Designing a minibinder against a ChrR-like cupin domain

A tryptophan, broad and aromatic, stands out on one strand of the binding site, with small hydrophobic residues lining the strands nearby. The target is a ChrR-like cupin domain-containing protein from Pseudomonadaceae, possibly just one domain of it, and the binder has 77 residues.

Target sequence: MSTERAASSALQGRKTIAAKDAHWQPMHVADIKLDGVTMHLLVEADDRWRSYWMKMEAGSRSIMHRHSATEMLIVVEGSVTDCDGAVFRAADVVVYSVGSTHVLSSPRGCTLLVVESCASTLA

Starting binder: MKTEQRFDKETGTGYLDFYDSDTGELRISVSVDMPDGFDDMTLTLKYSDDMTDDELQAAILLFIAAALAALAAARLN

This is the structural model for those sequences.
Amino acid sequence: MSTERAASSALQGRKTIAAKDAHWQPMHVADIKLDGVTMHLLVEADDRWRSYWMKMEAGSRSIMHRHSATEMLIVVEGSVTDCDGAVFRAADVVVYSVGSTHVLSSPRGCTLLVVESCASTLA
Amino acid sequence: MKTEQRFDKETGTGYLDFYDSDTGELRISVSVDMPDGFDDMTLTLKYSDDMTDDELQAAILLFIAAALAALAAARLN
Repeated sequence: MSTERAASSALQGRKTIAAKDAHWQPMHVADIKLDGVTMHLLVEADDRWRSYWMKMEAGSRSIMHRHSATEMLIVVEGSVTDCDGAVFRAADVVVYSVGSTHVLSSPRGCTLLVVESCASTLA
Repeated sequence: MKTEQRFDKETGTGYLDFYDSDTGELRISVSVDMPDGFDDMTLTLKYSDDMTDDELQAAILLFIAAALAALAAARLN
């Protein structure tokens, strides 16, 4: 099965992103530094959307904020707990709609992929 | 586009392939290799020569999320 699907070798374009090359930066929400939370920007499409890795140290928390656009969280490793008590683990995908609010905590630490629509707020 | 996902248990690589719904041609292939956890993760995106920068950027959001979700789901099996 996998050998025939290697027909992707016919695709000429390639981009590669390796976690070991990440440039982790402290994460800020509304200019407030989140203690124990770092991020690495992966891709930013001008004013439409961006994606980044987000790493939460054990015991860290985000702050309450309201989404101005759709946000998708994918748990890559560890777990994260939402303010309503829901726990999300590796492989879980969470989608937050416009206007929703949340606070995340990670008692044991986690790595998330965050994909957010930067709803062309300037356009 | 139509999607197919697969997981190579020998290498630990997850794949997510996107096909043009009209022609059936492979347009984008995303692979995630994470043999020893996140710190060793590599994400590779392969795509058609005729894909514009705008098309690629518009697709990256969904492709990255879908590839990681597919890999995580495959590892649960």

Every structure and every effect on binding here comes from computation, not from experiment.

That tryptophan is the target's W53, which the binder meets with loop residues F38 and M41. The binder's fourth strand pairs with the target backbone from Q12 to I17, and its helix lies across target residues including V43, I74 and L113. Each design is made from the current lead and compared with it, and its replacements carry forward only if it takes the lead.

1. Adding E4Y, Y19Q and F38L to the binder should make binding much weaker. In the starting design, E4 and Y19, on the first two strands, make a salt bridge and a hydrogen bond to the target's R5. The binder's F38 nestles among target residues including A19, W24 and W53. The variant has no reliable placement, so we can only infer that the lost charge or the lost ring matters.

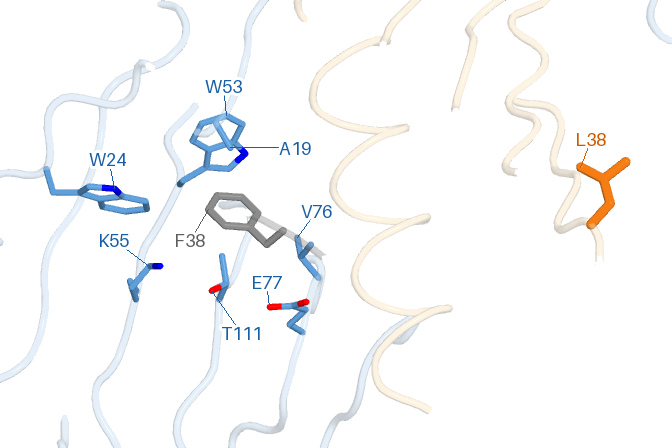
F38L near the target's W24 and W53, with the variant overlaid on the earlier pose; old side chains are gray, new ones orange and target residues blue. Only one of the repeated predictions is pictured each time, with dashes for its possible hydrogen bonds; some don't hold up in repeat predictions, and the text doesn't count them.

2. The R6E, F38N, L68Y variant is predicted to bind far worse, and its position on the target is uncertain. The binder's R6, on the first strand, has no stable contact to lose. Asparagine at 38 would put a small polar group beside the target's tryptophans, while tyrosine might crowd the spot where helix residue L68 meets the target's L113.

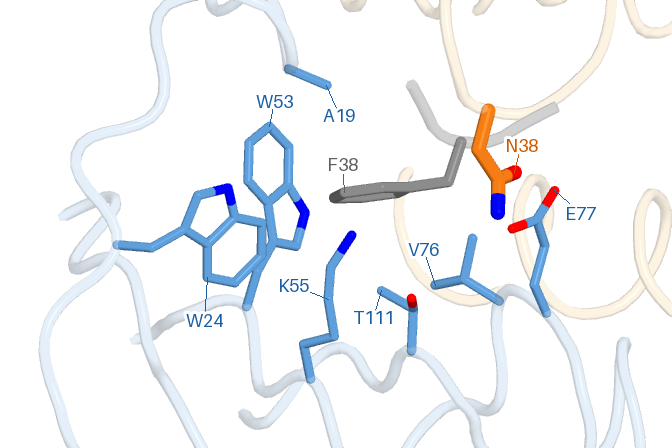
F38N beside the target's A19, W24 and W53, with the variant overlaid on the earlier pose.

3. In the model, Q57I and A65V render the binder less sticky toward the target. Both are in the helix, where Q57 grazes the target's A45, R48 and W49, and A65 rests on its I74. Isoleucine and valine branch close to the backbone and may fit awkwardly, but without a dependable pose this is a guess.

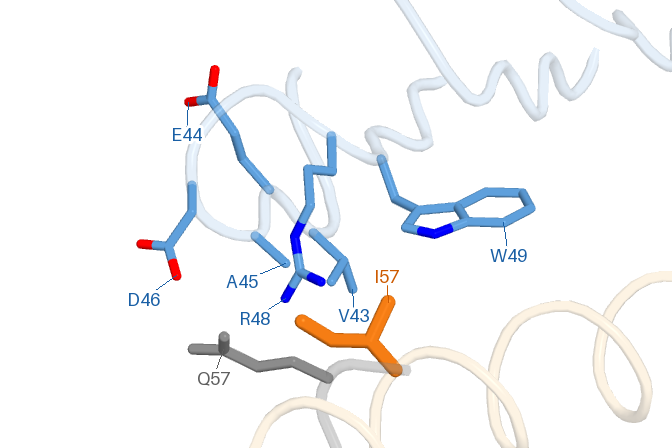
Q57I near the target's V43, A45, R48 and W49.

4. With D17Y and Y19R, the modelled complex seems much more loosely bound, and no trustworthy arrangement emerges. On the binder's second strand, D17 has no steady partner, while Y19 hydrogen-bonds to the target's R5. Removing an acid and adding an arginine could repel that positive residue.

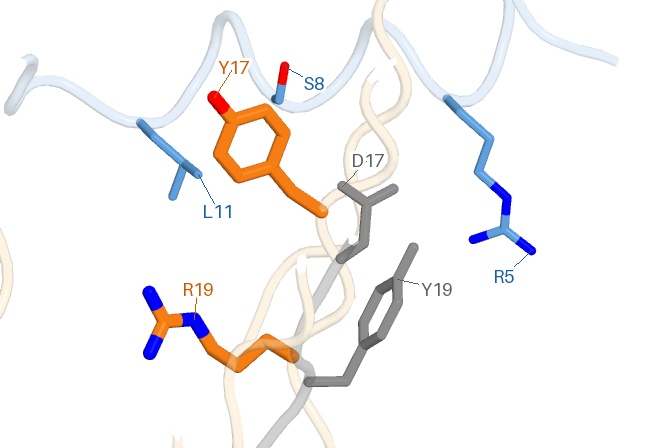
Y19R and D17Y near the target's R5, S8 and L11, with the variant overlaid on the earlier pose.

5. Once L61I, A65P and A69L are introduced, the predicted interaction strengthens, and this design becomes the current lead. All three sit in the helix. Position 61 keeps the target's W49 and trades V115 for V43. Proline at 65 reaches the target's M72 and L113 as well as I74, and leucine at 69 settles onto I74, A91 and V93, where alanine made only glancing contact. Fuller hydrophobic coverage probably outweighs proline's usual cost in a helix, though the credit is shared.

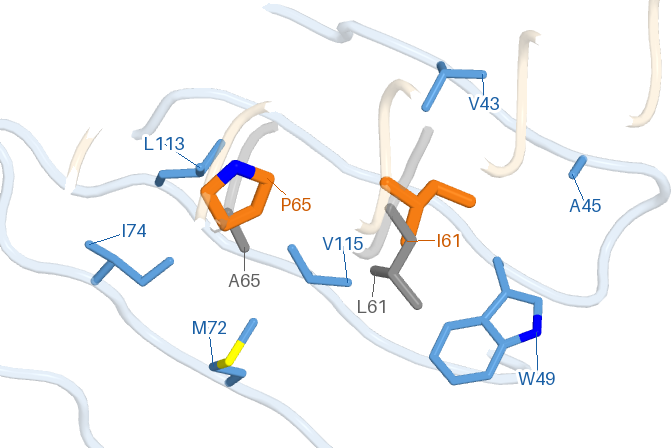
L61I and A65P with the target's V43, W49, M72, I74, L113 and V115.

6. Should Q57N and A72L be adopted, the target is expected to be held far more tightly, so both join the current lead. These helix positions keep their target partners, V43 for 57 and A91 for 72, and leucine may simply cover the small alanine more fully. Elsewhere, the binder's M34 gains the target's V76 and its L43 gains I17 and L42, while R6 loses R5, P65 loses I74 and L69 loses A91. The binder may be seated better overall, but the contacts do not single out either replacement.

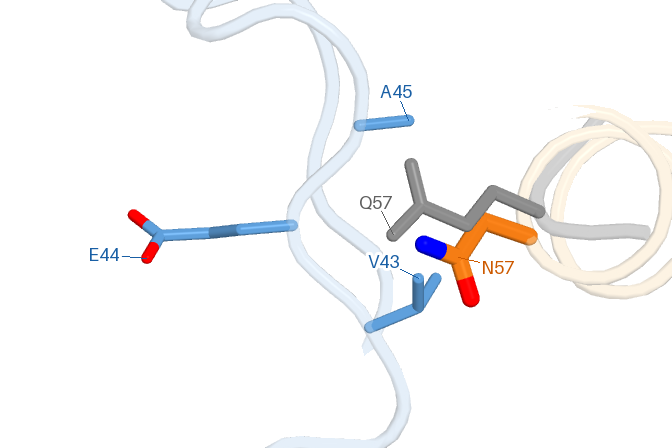
Q57N next to the target's V43, E44 and A45.

7. Adding L43M, D54N and A73K should make binding weaker. On the binder's fourth strand, methionine keeps leucine's backbone bond to the target's I17 and its packing on I17 and W53, but loses L42. In the helix, N54 removes a negative charge near the target's D46, and K73, replacing an alanine with no steady contact, brushes its A91. Easing that repulsion is not enough in this combination.

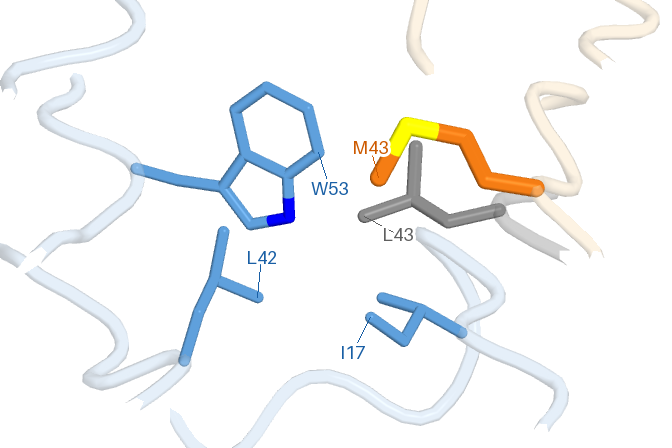
L43M with the target's I17, L42 and W53.

8. The L43M, D54N variant is computed to bind far worse. The binder's M43 again misses the target's L42, N54 only skims its D46, and the binder's M34 leaves V76. This is design 7 without A73K, so the lysine appears to soften the loss in this background, although its faint contact hardly explains why.

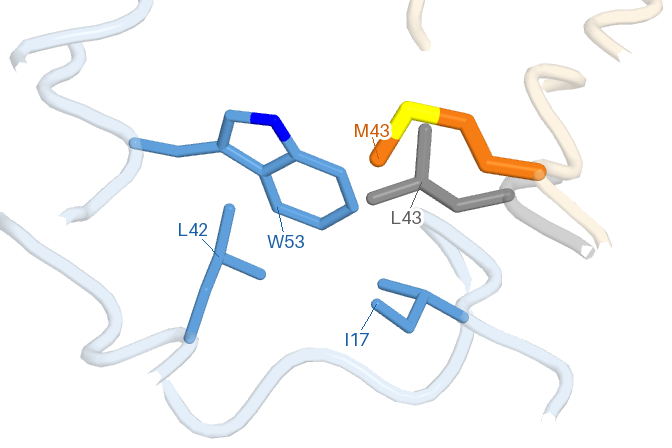
L43M facing the target's I17, L42 and W53.

9. Together, L43M and K46D render the modelled binder much less sticky. Aspartate at 46, on the fourth strand, keeps lysine's contact with the target's L11 and adds a salt bridge to R14. However, position 43 again loses the target's L42, and the binder's F38 and L76 lose K55 and A91. A new charge pair does not guarantee a better interface.

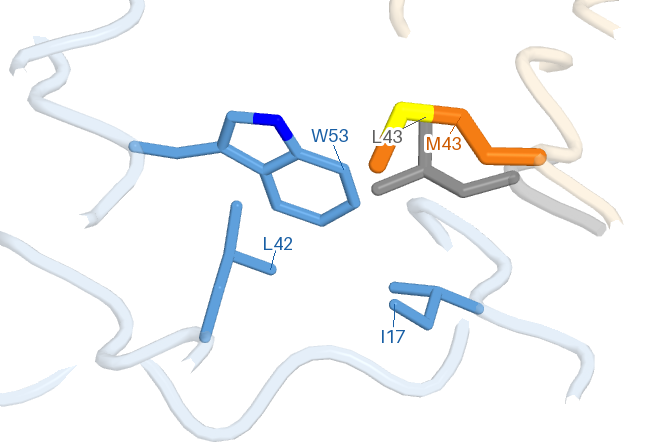
L43M alongside the target's I17, L42 and W53.

10. With L43M and A73K, the predicted complex seems more loosely bound. Here the binder's M43 retains all of leucine's partners, including the target's L42, and K73 again grazes A91. Losing L42 therefore cannot account for every setback with methionine. Its greater flexibility may be a cost, but it never appears alone.

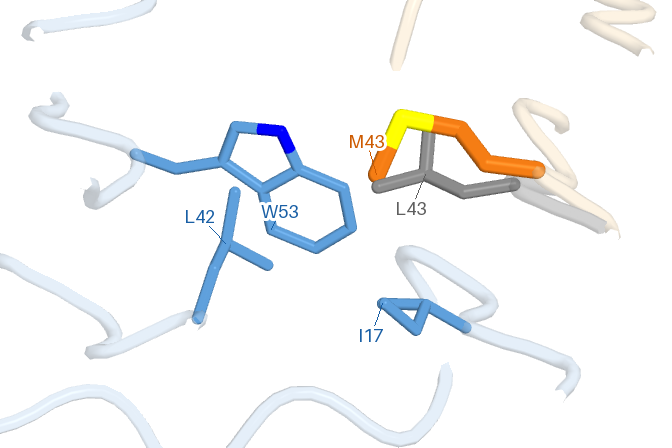
L43M amid the target's I17, L42 and W53.

11. Once R27I and L45I are introduced, the computed interaction weakens sharply. Position 27, on the third strand, still only brushes the target's L11, and position 45, on the fourth, keeps its backbone bond to K15. The losses lie elsewhere, as the binder's M34, F38 and L43 give up the target's V76, K55 and L42, although L68 gains W53. The replacements may shift how the binder's sheet sits.

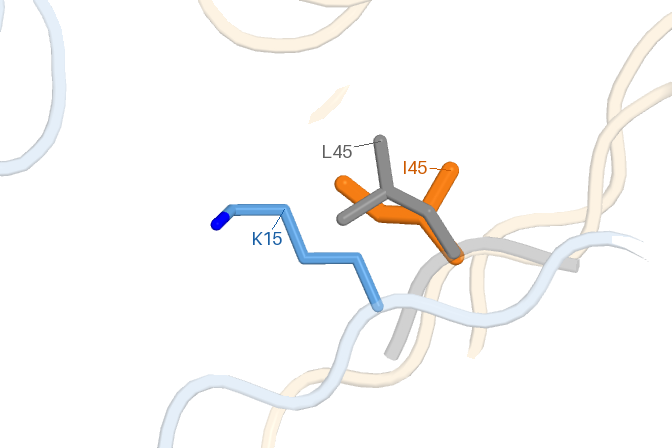
L45I beside the target's K15.

12. Should F38Y, L69M and L72D be adopted, the target is predicted to be held far more weakly, with no convincing pose. Tyrosine adds a hydroxyl to the loop ring beside the target's W24 and W53. In the helix, methionine replaces the leucine on the target's I74 and V93, and aspartate replaces the one on A91. A charge against that nonpolar surface is a likely problem, though any of the three could contribute.

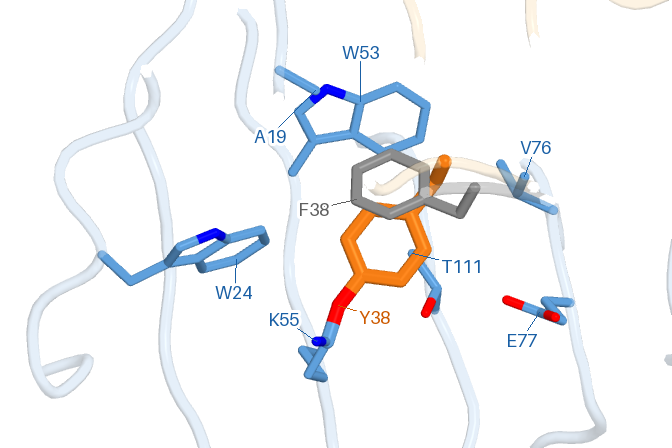
F38Y among the target's A19, W24, W53, K55 and T111.

13. Adding D54N and L76Q should make binding much weaker. At the helix's end, leucine lies against the target's A91, whereas polar glutamine only skims A90 and A91. The binder's N54 scarcely meets the target's D46, and its M34 and L43 lose V76 and L42. Thinner hydrophobic packing may be responsible, despite new contacts from the binder's I61 and L68 to R50 and W53.

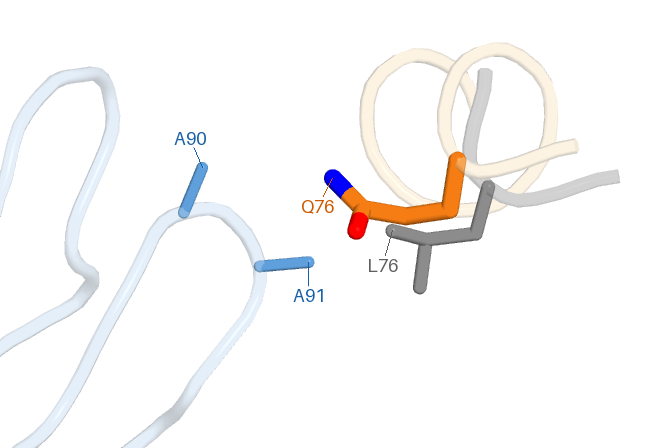
L76Q near the target's A90 and A91.

14. The D39W, T44E, L45Q variant is expected to bind far worse. In the binder's loop, W39 gives up aspartate's salt bridge to the target's K55 and only grazes A19 and K20. On the fourth strand, E44 turns threonine's faint contacts into a salt bridge with the target's R14 and a hydrogen bond to T16, while Q45 keeps the backbone bond to K15. Those gains apparently cannot offset the broken charge pair, the loss of a nonpolar leucine, or both.

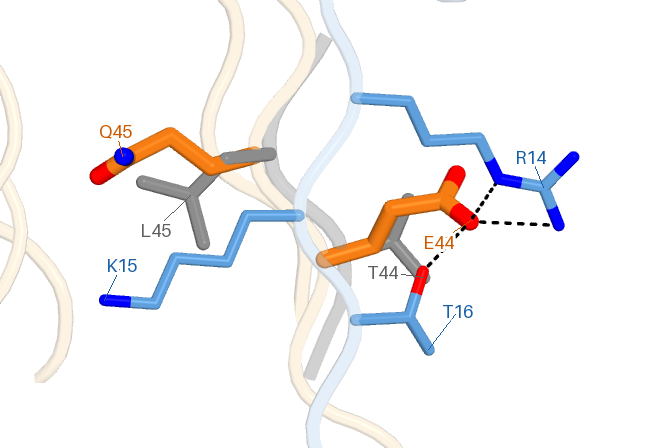
T44E and L45Q opposite the target's R14, K15 and T16.

15. By prediction, K46D and D54N render the binder much less sticky. The binder's D46 again pairs with the target's R14, and N54 removes the like charge near the target's own D46. Both look favorable on paper. The binder's L43 does lose the target's L42, but the contacts leave so large a drop mostly unexplained.

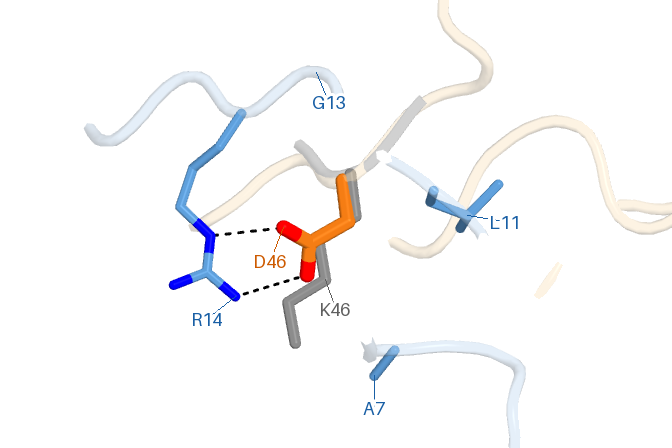
K46D with the target's A7, L11, G13 and R14.

16. With K46E, S48A and I60F, the modelled complex seems far more loosely bound. Strand residue 46 still lies on the target's L11, which loop residue 48 still only brushes. In the helix, F60 reaches beyond the target's V43 to K15 and I17, while L76 loses A91. The larger ring may displace the helix, or the charge reversal at 46 may be costly.

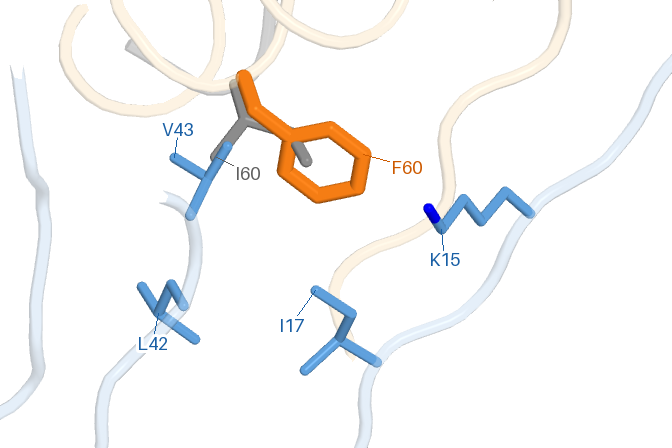
I60F against the target's K15, I17, L42 and V43.

17. Once S48P, D54V and L69I are introduced, the predicted interaction weakens. In the loop, P48 sits more firmly than serine on the target's L11. In the helix, V54 removes the charge near the target's D46, and I69 keeps I74 and V93. The binder's M34, F38 and L43 lose the target's V76, K55 and L42, though F38 picks up V76 and E77, and I61 picks up R50. This reshuffling offers no clear cause.

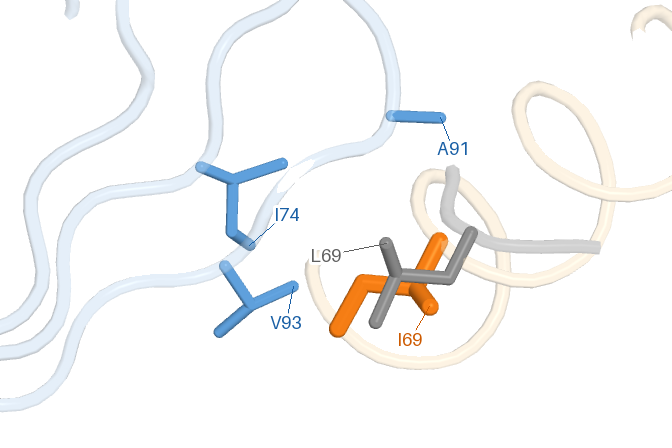
L69I by the target's I74, A91 and V93.

18. Should K46Q, I60V and L68S be adopted, the target is expected to be held much more weakly. The binder's Q46 and V60 keep their target partners, L11 and V43. In the helix, however, L68 spans the target's I74, V76 and L113, while serine scarcely reaches L113. Vacating that hydrophobic patch is the likeliest cause, though it is not isolated.

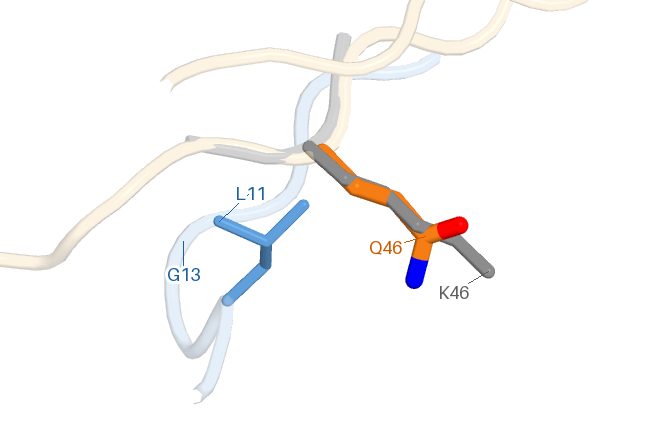
K46Q beside the target's L11 and G13.

The best design overall is design 6, which carries Q57N, L61I, A65P, A69L and A72L. It is predicted to bind far better than the start, and its interface is modelled with confidence.

Final binder: MKTEQRFDKETGTGYLDFYDSDTGELRISVSVDMPDGFDDMTLTLKYSDDMTDDELNAAIILFIPAALLALLAARLN

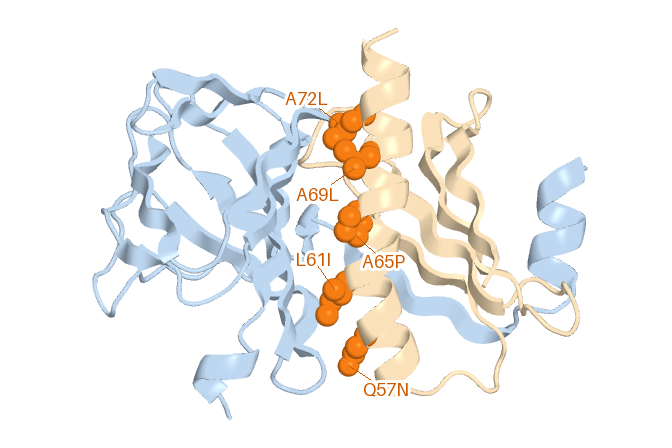
The whole final complex, with the target pale blue, the binder pale orange and side chains that differ from the start as orange spheres.

What does this target want? The predictions favor a largely nonpolar helix face. That means the binder's N57, I60 and I61 at the target's V43, with I61 also on W49; P65 on M72 and L113; and leucines at 68, 69, 72 and 76 across I74, V76, V93 and A91. They also favor keeping the binder's F38 beside the target's W24 and W53, M34 on V76, and acidic D39 and D40 paired with K55 and K20. The binder's M41, L43, L45 and Y47 supply backbone bonds along the target's A19 to Q12, with L43 also covering I17, L42 and W53, and K46 lying on L11.

Because replacements always come in groups, the cautions apply to combinations. The predictions disfavor designs that replace the binder's F38, L43, L45 or K46, or put polar side chains at 68, 72 or 76. Designs that add a salt bridge to the target's R14 or neutralize the binder's D54 also fall behind, so the predictions favor preserving hydrophobic fit over tidying up charges.